# Designing a minibinder for a TetR/AcrR family regulator

The target was a TetR/AcrR family transcriptional regulator from Thermomonosporaceae. Its binding site lay mainly on helices near the C-terminus, where a nonpolar surface adjoined histidine and arginine side chains.

Target sequence: MDGLLPGQRCARKESPSMHSVPRITGSLDQHRAAMRERILVAVREIMTADGVDKLSMAEVAGRSGVNRSVVYNYFADVRALLIAHAEHETARFTEELHRALENATAPTERITVYVRRQLADFAAHPQPAGPELATLLGPDGYKEMHAHVGPLGRLLTEIIQEGVDAGEFAPCDPAGTAHLVHACLGAERYPLGQGTRDLDETIDRVTTFVLRSLGAT

Starting binder, 63 residues with three helices: MLTPSQLARRARASSGDSFRYQLRATKRFLRTYGDPDAYLDDEEARRSFRRFVAYLDRIERLL

Here is the predicted structure of the unmutated complex.
Amino acid sequence: MDGLLPGQRCARKESPSMHSVPRITGSLDQHRAAMRERILVAVREIMTADGVDKLSMAEVAGRSGVNRSVVYNYFADVRALLIAHAEHETARFTEELHRALENATAPTERITVYVRRQLADFAAHPQPAGPELATLLGPDGYKEMHAHVGPLGRLLTEIIQEGVDAGEFAPCDPAGTAHLVHACLGAERYPLGQGTRDLDETIDRVTTFVLRSLGAT
Amino acid sequence: MLTPSQLARRARASSGDSFRYQLRATKRFLRTYGDPDAYLDDEEARRSFRRFVAYLDRIERLL
Repeated sequence: MDGLLPGQRCARKESPSMHSVPRITGSLDQHRAAMRERILVAVREIMTADGVDKLSMAEVAGRSGVNRSVVYNYFADVRALLIAHAEHETARFTEELHRALENATAPTERITVYVRRQLADFAAHPQPAGPELATLLGPDGYKEMHAHVGPLGRLLTEIIQEGVDAGEFAPCDPAGTAHLVHACLGAERYPLGQGTRDLDETIDRVTTFVLRSLGAT
Repeated sequence: MLTPSQLARRARASSGDSFRYQLRATKRFLRTYGDPDAYLDDEEARRSFRRFVAYLDRIERLL
């Protein structure tokens, strides 16, 4: 069902003259996607407000307004919720980042936007520390979670390649360099999410480090 | 990427310790969360990891 609510339906109804405008293909797919989204929004709310210790199938059901059996139709357990949450958050951030980059054309500027947006996102969306997350997911789950970041890693690699091609960055292996940049960012994820580190200072410090490492002019 | 010598020289030319701080924070992060022996059974990933840690170590020794 759609995520709207209390009665929604205004409606109206769409119109009294329902000569059955046929629903376009994908109506069942749209419902399934909407429910999955509703559940994952609840996961985000729990993770942001209460932390991973409060994440359970029961808490997600309560927060999303569905019974537990509905949640189990989409996710086998908390581990599956965490993996899907990571995928959902990466997709959201990647889309927001693409929009933020629309007006940044120089590679140095694109790196600066990338770093600022990623660090701000870490501050707004807390996650468990890496060792805790690795324990919760196990080796296979941790590997599966890493698979979600491929498109983001490719975007950063492309920006670095652009800067090398334009002569703004020192010659390098763009994919290997992107890995180092992600490690610089990752070092700040947990402290920013916990609120123990100033966001603006962190943005300045990490941006300076990354641009110097790239040899940015 | 700049070589370790190039980065160390630029870091020494700037005031403040924020570069040294970030270097150490990044190295600690790689050791804690990026260790493929704990999570990935992939020799190429392990070599890449060791290469980056060694790169950061060289910069730090030159500071």

All structures were predicted, and every outcome was computed from them rather than measured. Each round made one or two replacements in the current lead, the best binder up to that point.

## The central helix and its neighbours

Round 1 combined Gln22Leu and Thr26Val in the binder's second helix, and the modelled interface deteriorated sharply. Gln22 had hydrogen-bonded to target Arg205 and rested against Phe209, while Thr26 had met target Ala183 and Cys184. The variant could not be placed reliably on the target. Losing polar groups may have mattered, but neither replacement could be blamed individually.

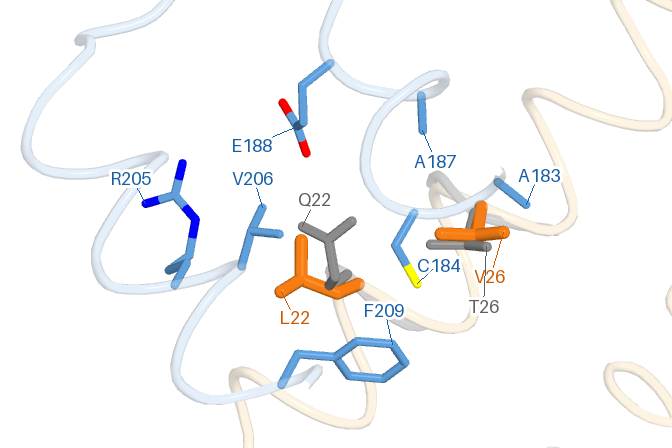
Gln22Leu and Thr26Val, with old side chains in gray, new ones in orange and target residues, including Ala183, Cys184, Arg205 and Phe209, in blue. In every panel, a dashed line is a polar contact in that particular model; the discussion ignores those that don't recur across predictions.

Arg10Pro, in the first helix, left predicted binding essentially unchanged in round 2. Arginine had only grazed target Arg212 and Gly215, and proline made no lasting contact, so there was apparently little to lose. The starting design remained the current lead.

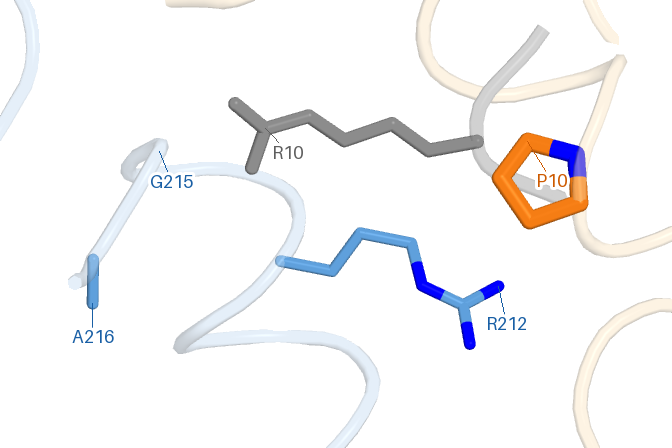
Arg10Pro near target Arg212, Gly215 and Ala216.

Round 3 placed Phe52Leu in the third helix, and the modelled interaction became much stronger. Phenylalanine had lain against target Gly176 and His179. Leucine met His179 and Leu180 instead, and binder Ser48 gained a hydrogen bond to target His179. The smaller, branched side chain probably let the helix settle more favorably. Leu52 was carried forward.

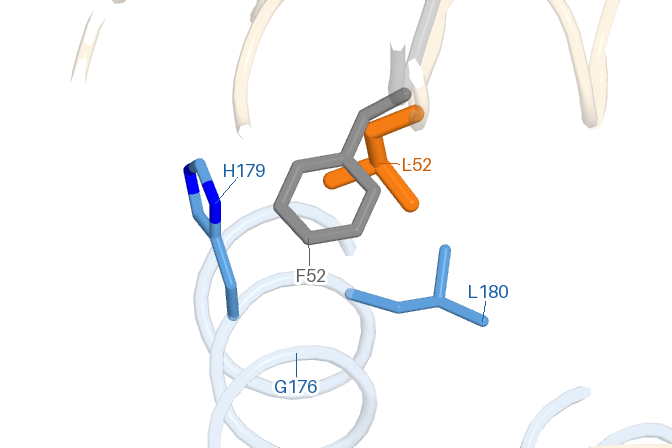
Phe52Leu with target Gly176, His179 and Leu180.

Phe29Asn, in the second helix, scored far below the current lead in round 4. The ring had covered target Ala183, Gly186 and Ala187, whereas asparagine just reached Ala187. Binder Met1 also lost its backbone hydrogen bond to target Pro171. Alanine and glycine leave a shallow surface that a broad nonpolar ring presumably covers better than a short amide.

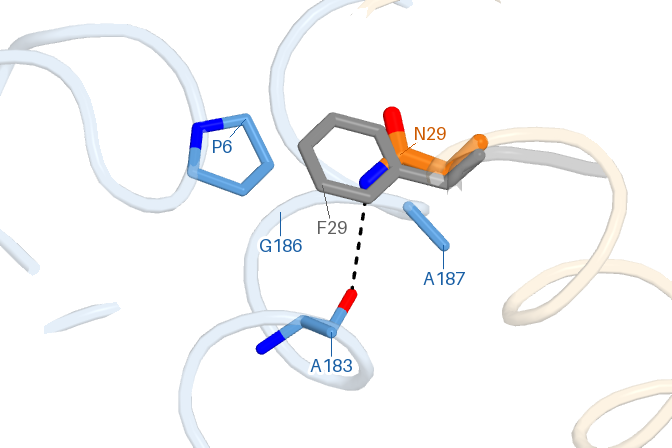
Phe29Asn with target Ala183, Gly186 and Ala187.

With Phe49Ser in the third helix, predicted binding improved in round 5. Both side chains merely brushed target His179, so their own contacts did not explain the gain. Elsewhere, binder Leu30 came against His179, while binder Phe19 lost contact with target Arg212. Ser49 joined the current lead.

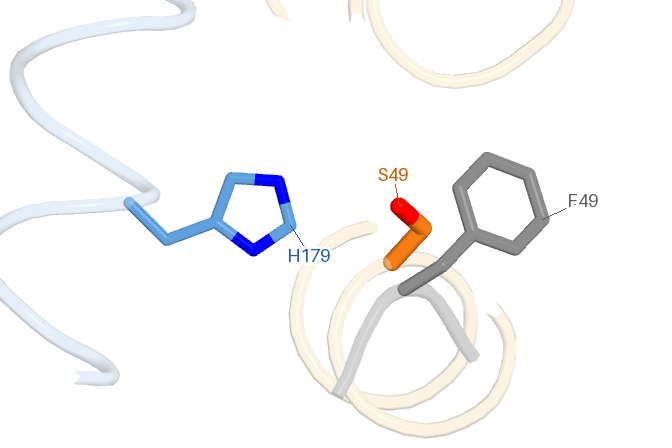
Phe49Ser beside target His179.

## Around the target's C-terminal helix

Round 6 paired Met1Val, at the binder's N-terminus, with Gln22Phe, and the modelled interaction weakened. Val1 touched target Ser213 but lacked methionine's contacts with Thr177 and Leu180 and its backbone bond to Pro171. Phe22 spread across target Cys184, Arg205, Val206 and Phe209, but could not supply glutamine's hydrogen bond to Arg205. Binder Ser14, Tyr21 and Leu23 also lost interactions. The ring may have disturbed its neighbours, although this round alone could not separate the replacements.

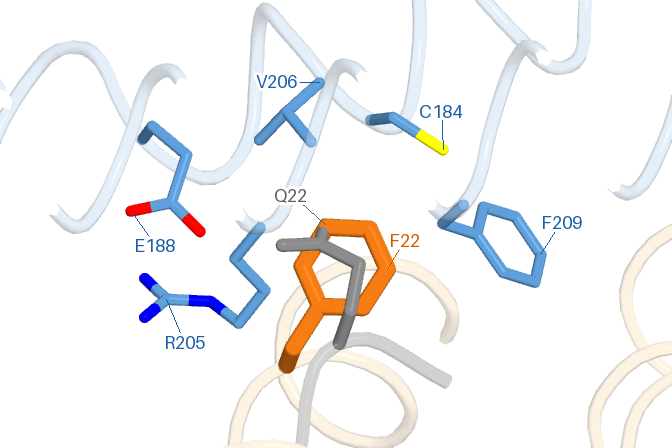
Gln22Phe among target Cys184, Arg205, Val206 and Phe209.

Ser14Gly, in the first connecting loop, and Tyr21Ala, in the second helix, together scored about level with the current lead in round 7 and were not kept. Serine's hydrogen bond to target Arg212 disappeared, as did tyrosine's bond to Arg197 and its contact with Arg205. Such bonds may contribute little when water can take their place.

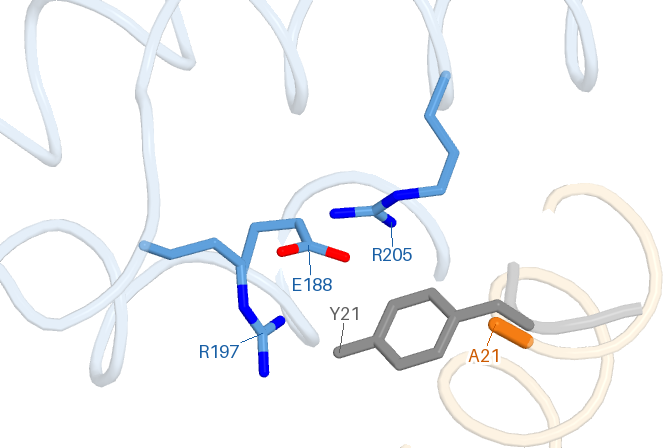
Tyr21Ala with target Glu188, Arg197 and Arg205.

Round 8 introduced Ser15Gly in that loop and Tyr55Trp in the third helix, and the modelled interface improved. Position 15 made no consistent contact in either form. Tyrosine had only skimmed target Leu180 and Ser213, whereas tryptophan sat against Leu180. Binder Met1 reached target Ser213, binder Phe19 regained target Arg212, and binder Ser14 now bonded to that arginine through a backbone group. The larger ring plausibly helped, but so might a more flexible loop. Both replacements were kept.

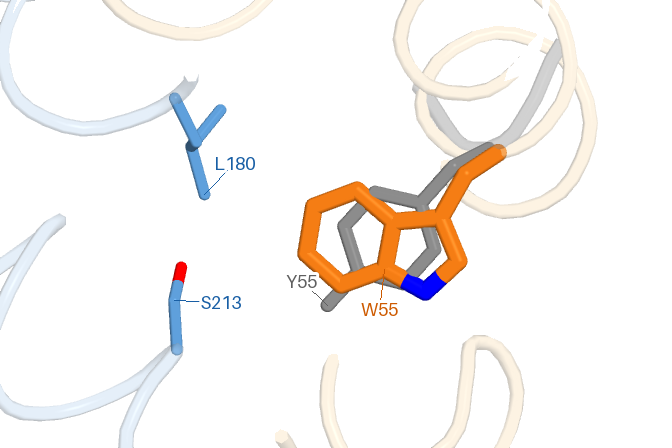
Tyr55Trp beside target Leu180 and Ser213.

In round 9, Leu7Ala in the first helix was expected to reduce affinity. Leucine had nestled against target Arg212 and Ser213, and alanine was apparently too short to do so. Binder Met1 also lost target Ser213. New interactions, including a hydrogen bond from binder Arg10 to the backbone of target Ala216, did not compensate.

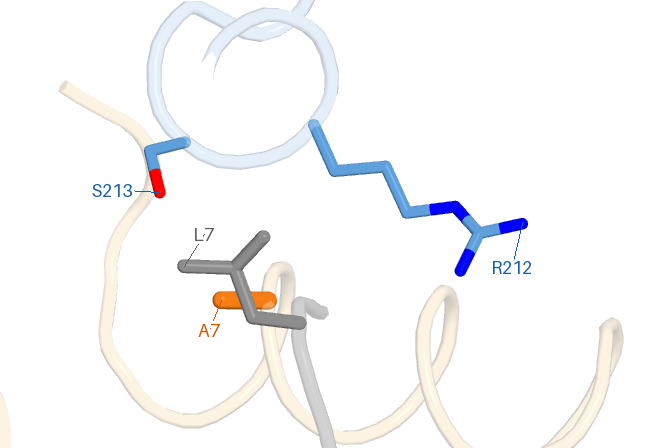
Leu7Ala with target Arg212 and Ser213.

## The binder's second loop and N-terminal segment

Asp41Leu, in the loop between the second and third helices, made no appreciable difference to predicted binding in round 10. Aspartate had scarcely reached target Lys143, while leucine lay against both Tyr142 and Lys143. The added contact brought no evident benefit, and Asp41 stayed.

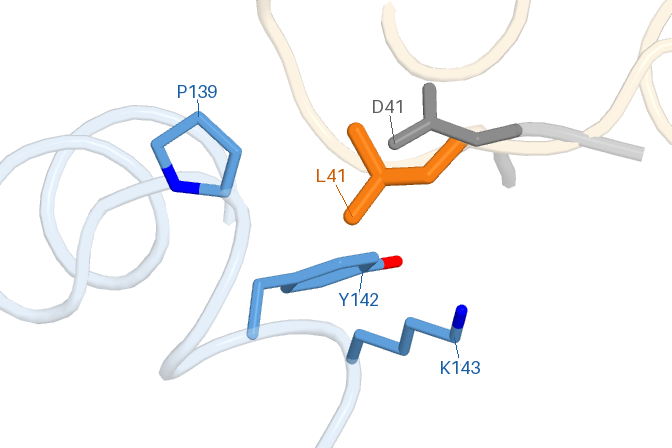
Asp41Leu near target Pro139, Tyr142 and Lys143.

Round 11 tested Leu7Asp, and predicted binding was greatly reduced. Aspartate held neither target Arg212 nor Ser213, and binder Met1 lost its hold on target Pro171, Thr177 and Ser213. Binder Gln22 and Asp35 gained hydrogen bonds to target Glu188 and His179, respectively, without offsetting the loss. Together with the alanine result, this suggested that position 7 needed nonpolar bulk, even beside a positively charged arginine.

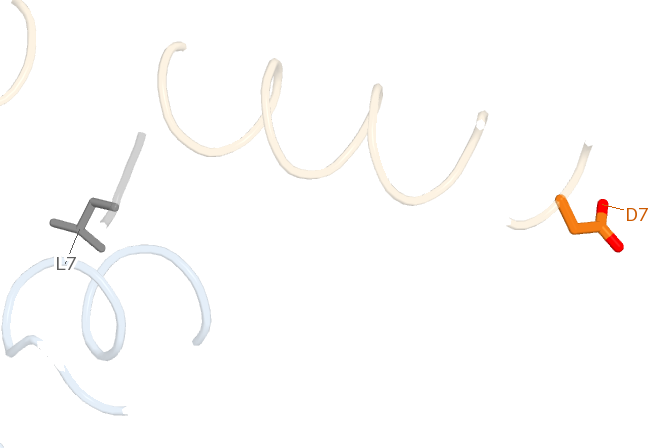
Leu7Asp, with the old binder laid onto the new pose and no target residue close enough to draw.

Asp35Leu, in the second loop, scored about the same as the current lead in round 12 and was set aside. Aspartate had no stable partner, whereas leucine reached target His182. Binder Asp42 gained a salt bridge with target Lys143 and binder Tyr39 met target Gly153, but binder Leu30 lost target His179. These shifts may have balanced out.

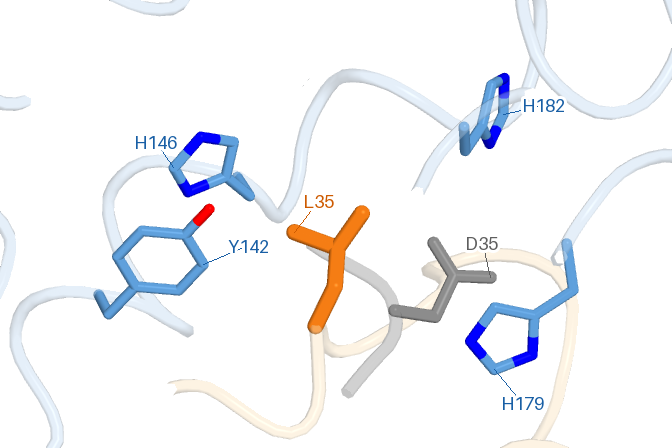
Asp35Leu with target Tyr142, His146, His179 and His182.

Round 13 tried Met1Val alone, and the modelled interaction held steady, so Met1 remained. Valine preserved the contacts with target Thr177 and Ser213 and the bond to Pro171, which involved only backbone atoms. This pointed to Gln22Phe as the likelier cause of the decline in round 6, although the current lead had since changed.

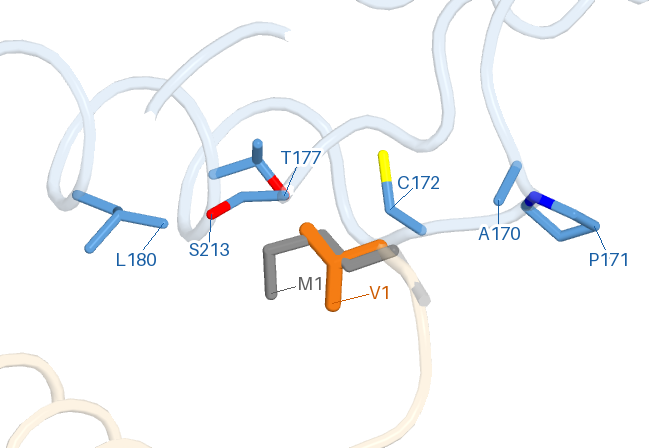
Met1Val with target Pro171, Thr177 and Ser213.

## Along the second helix and the loop beyond

Phe19Ser and Tyr21Glu, early in the second helix, weakened the modelled interaction in round 14. Phe19 had leaned on target Phe209 and Arg212, while Tyr21 had bonded to target Arg197 and touched Arg205. Neither new residue maintained a contact. Since Tyr21 had seemed dispensable in round 7, losing Phe19 was the likelier cause, though a penalty from glutamate could not be excluded.

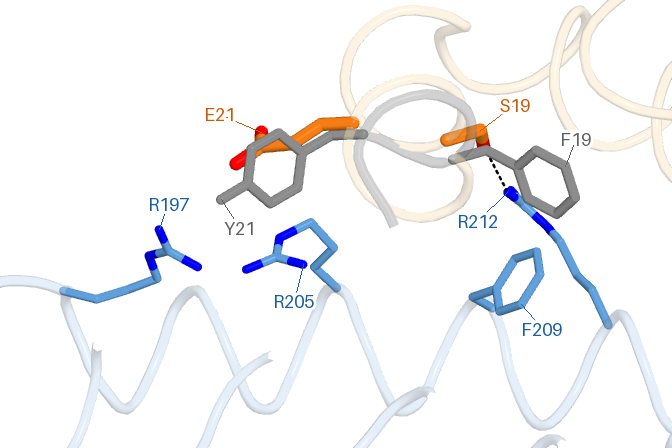
Phe19Ser and Tyr21Glu with target Arg197, Arg205, Phe209 and Arg212.

Round 15 combined Pro36Tyr in the second loop with Trp55Leu in the third helix, and predicted binding was about unchanged. Proline had grazed target His146, whereas tyrosine lay against Pro131, Ala134 and Tyr142. Leu55 lost tryptophan's contact with target Leu180, but binder Met1 reached that residue and added a backbone bond to target Ala170. Gains may have masked a loss, or neither replacement mattered much. Neither was kept.

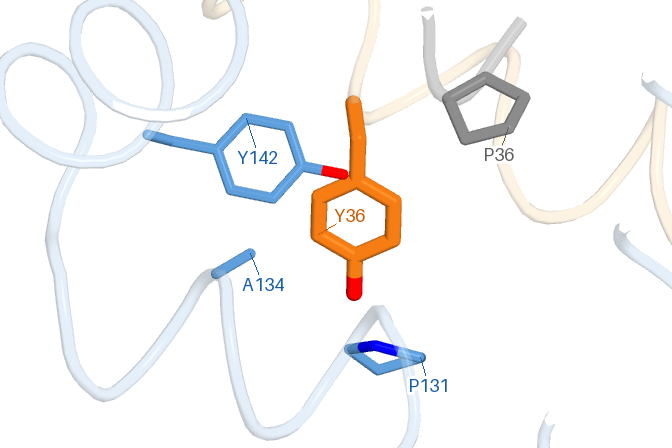
Pro36Tyr near target Pro131, Ala134 and Tyr142, with the old binder laid onto the new pose.

With Phe19Leu in round 16, the modelled interface deteriorated. Leucine retained the contact with target Phe209 but not Arg212, and a new contact between binder Leu56 and target Phe209 did not make up the difference. Nonpolar character alone seemed insufficient. A flat aromatic ring could probably span both target side chains in a way that neither leucine nor serine could.

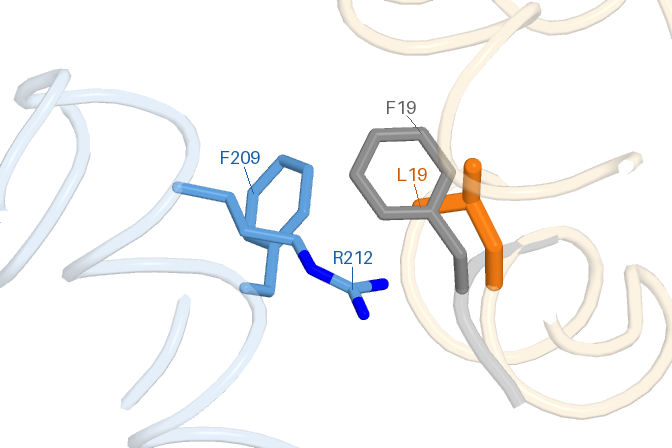
Phe19Leu beside target Phe209 and Arg212.

In round 17, Asp41Gln in the second loop scored far below the current lead. Aspartate's glancing contact with target Lys143 disappeared, and the binder adopted a different pose. Local contacts did not explain so large a drop, particularly as leucine had removed the same charge without penalty.

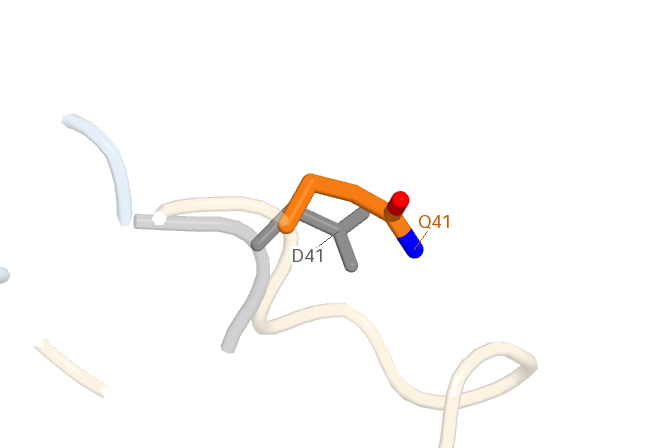
Asp41Gln, with the old binder laid onto the new pose and no target residue near enough to show.

## The interface as a whole

The best design was the one from round 8, which carried Ser15Gly, Phe49Ser, Phe52Leu and Tyr55Trp. It scored far above the start, and its interface was predicted with confidence.

Final sequence: MLTPSQLARRARASGGDSFRYQLRATKRFLRTYGDPDAYLDDEEARRSSRRLVAWLDRIERLL

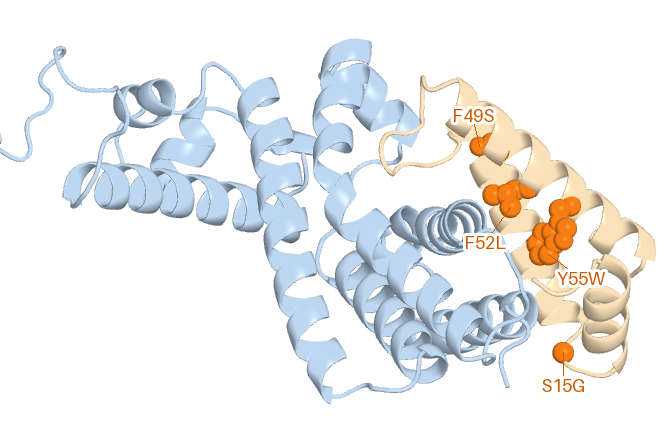
The final complex, with the target in pale blue, the binder in pale orange and side chains that differ from the start as orange spheres.

The predictions favored nonpolar side chains shaped to each patch of the target. The clearest cases were binder Leu7 against target Arg212 and Ser213, an aromatic Phe19 across target Phe209 and Arg212, a broad Phe29 over target Ala183, Gly186 and Ala187, and a compact Leu52 at target His179 and Leu180. Serine was preferred to phenylalanine at binder position 49. Less certainly, since they were tested only in pairs, the predictions supported keeping the binder's polar Gln22, bonded to target Arg205, and its small Thr26, along with Gly15 and a large Trp55 facing target Leu180.

The models disfavored shortening or charging binder position 7, removing the rings at 19 or 29, and placing glutamine at 41, and they probably disfavored nonpolar replacements at 22. Extra contacts from the second loop brought no net predicted gain, suggesting that close fit to the target's C-terminal helices mattered more than a wider interface.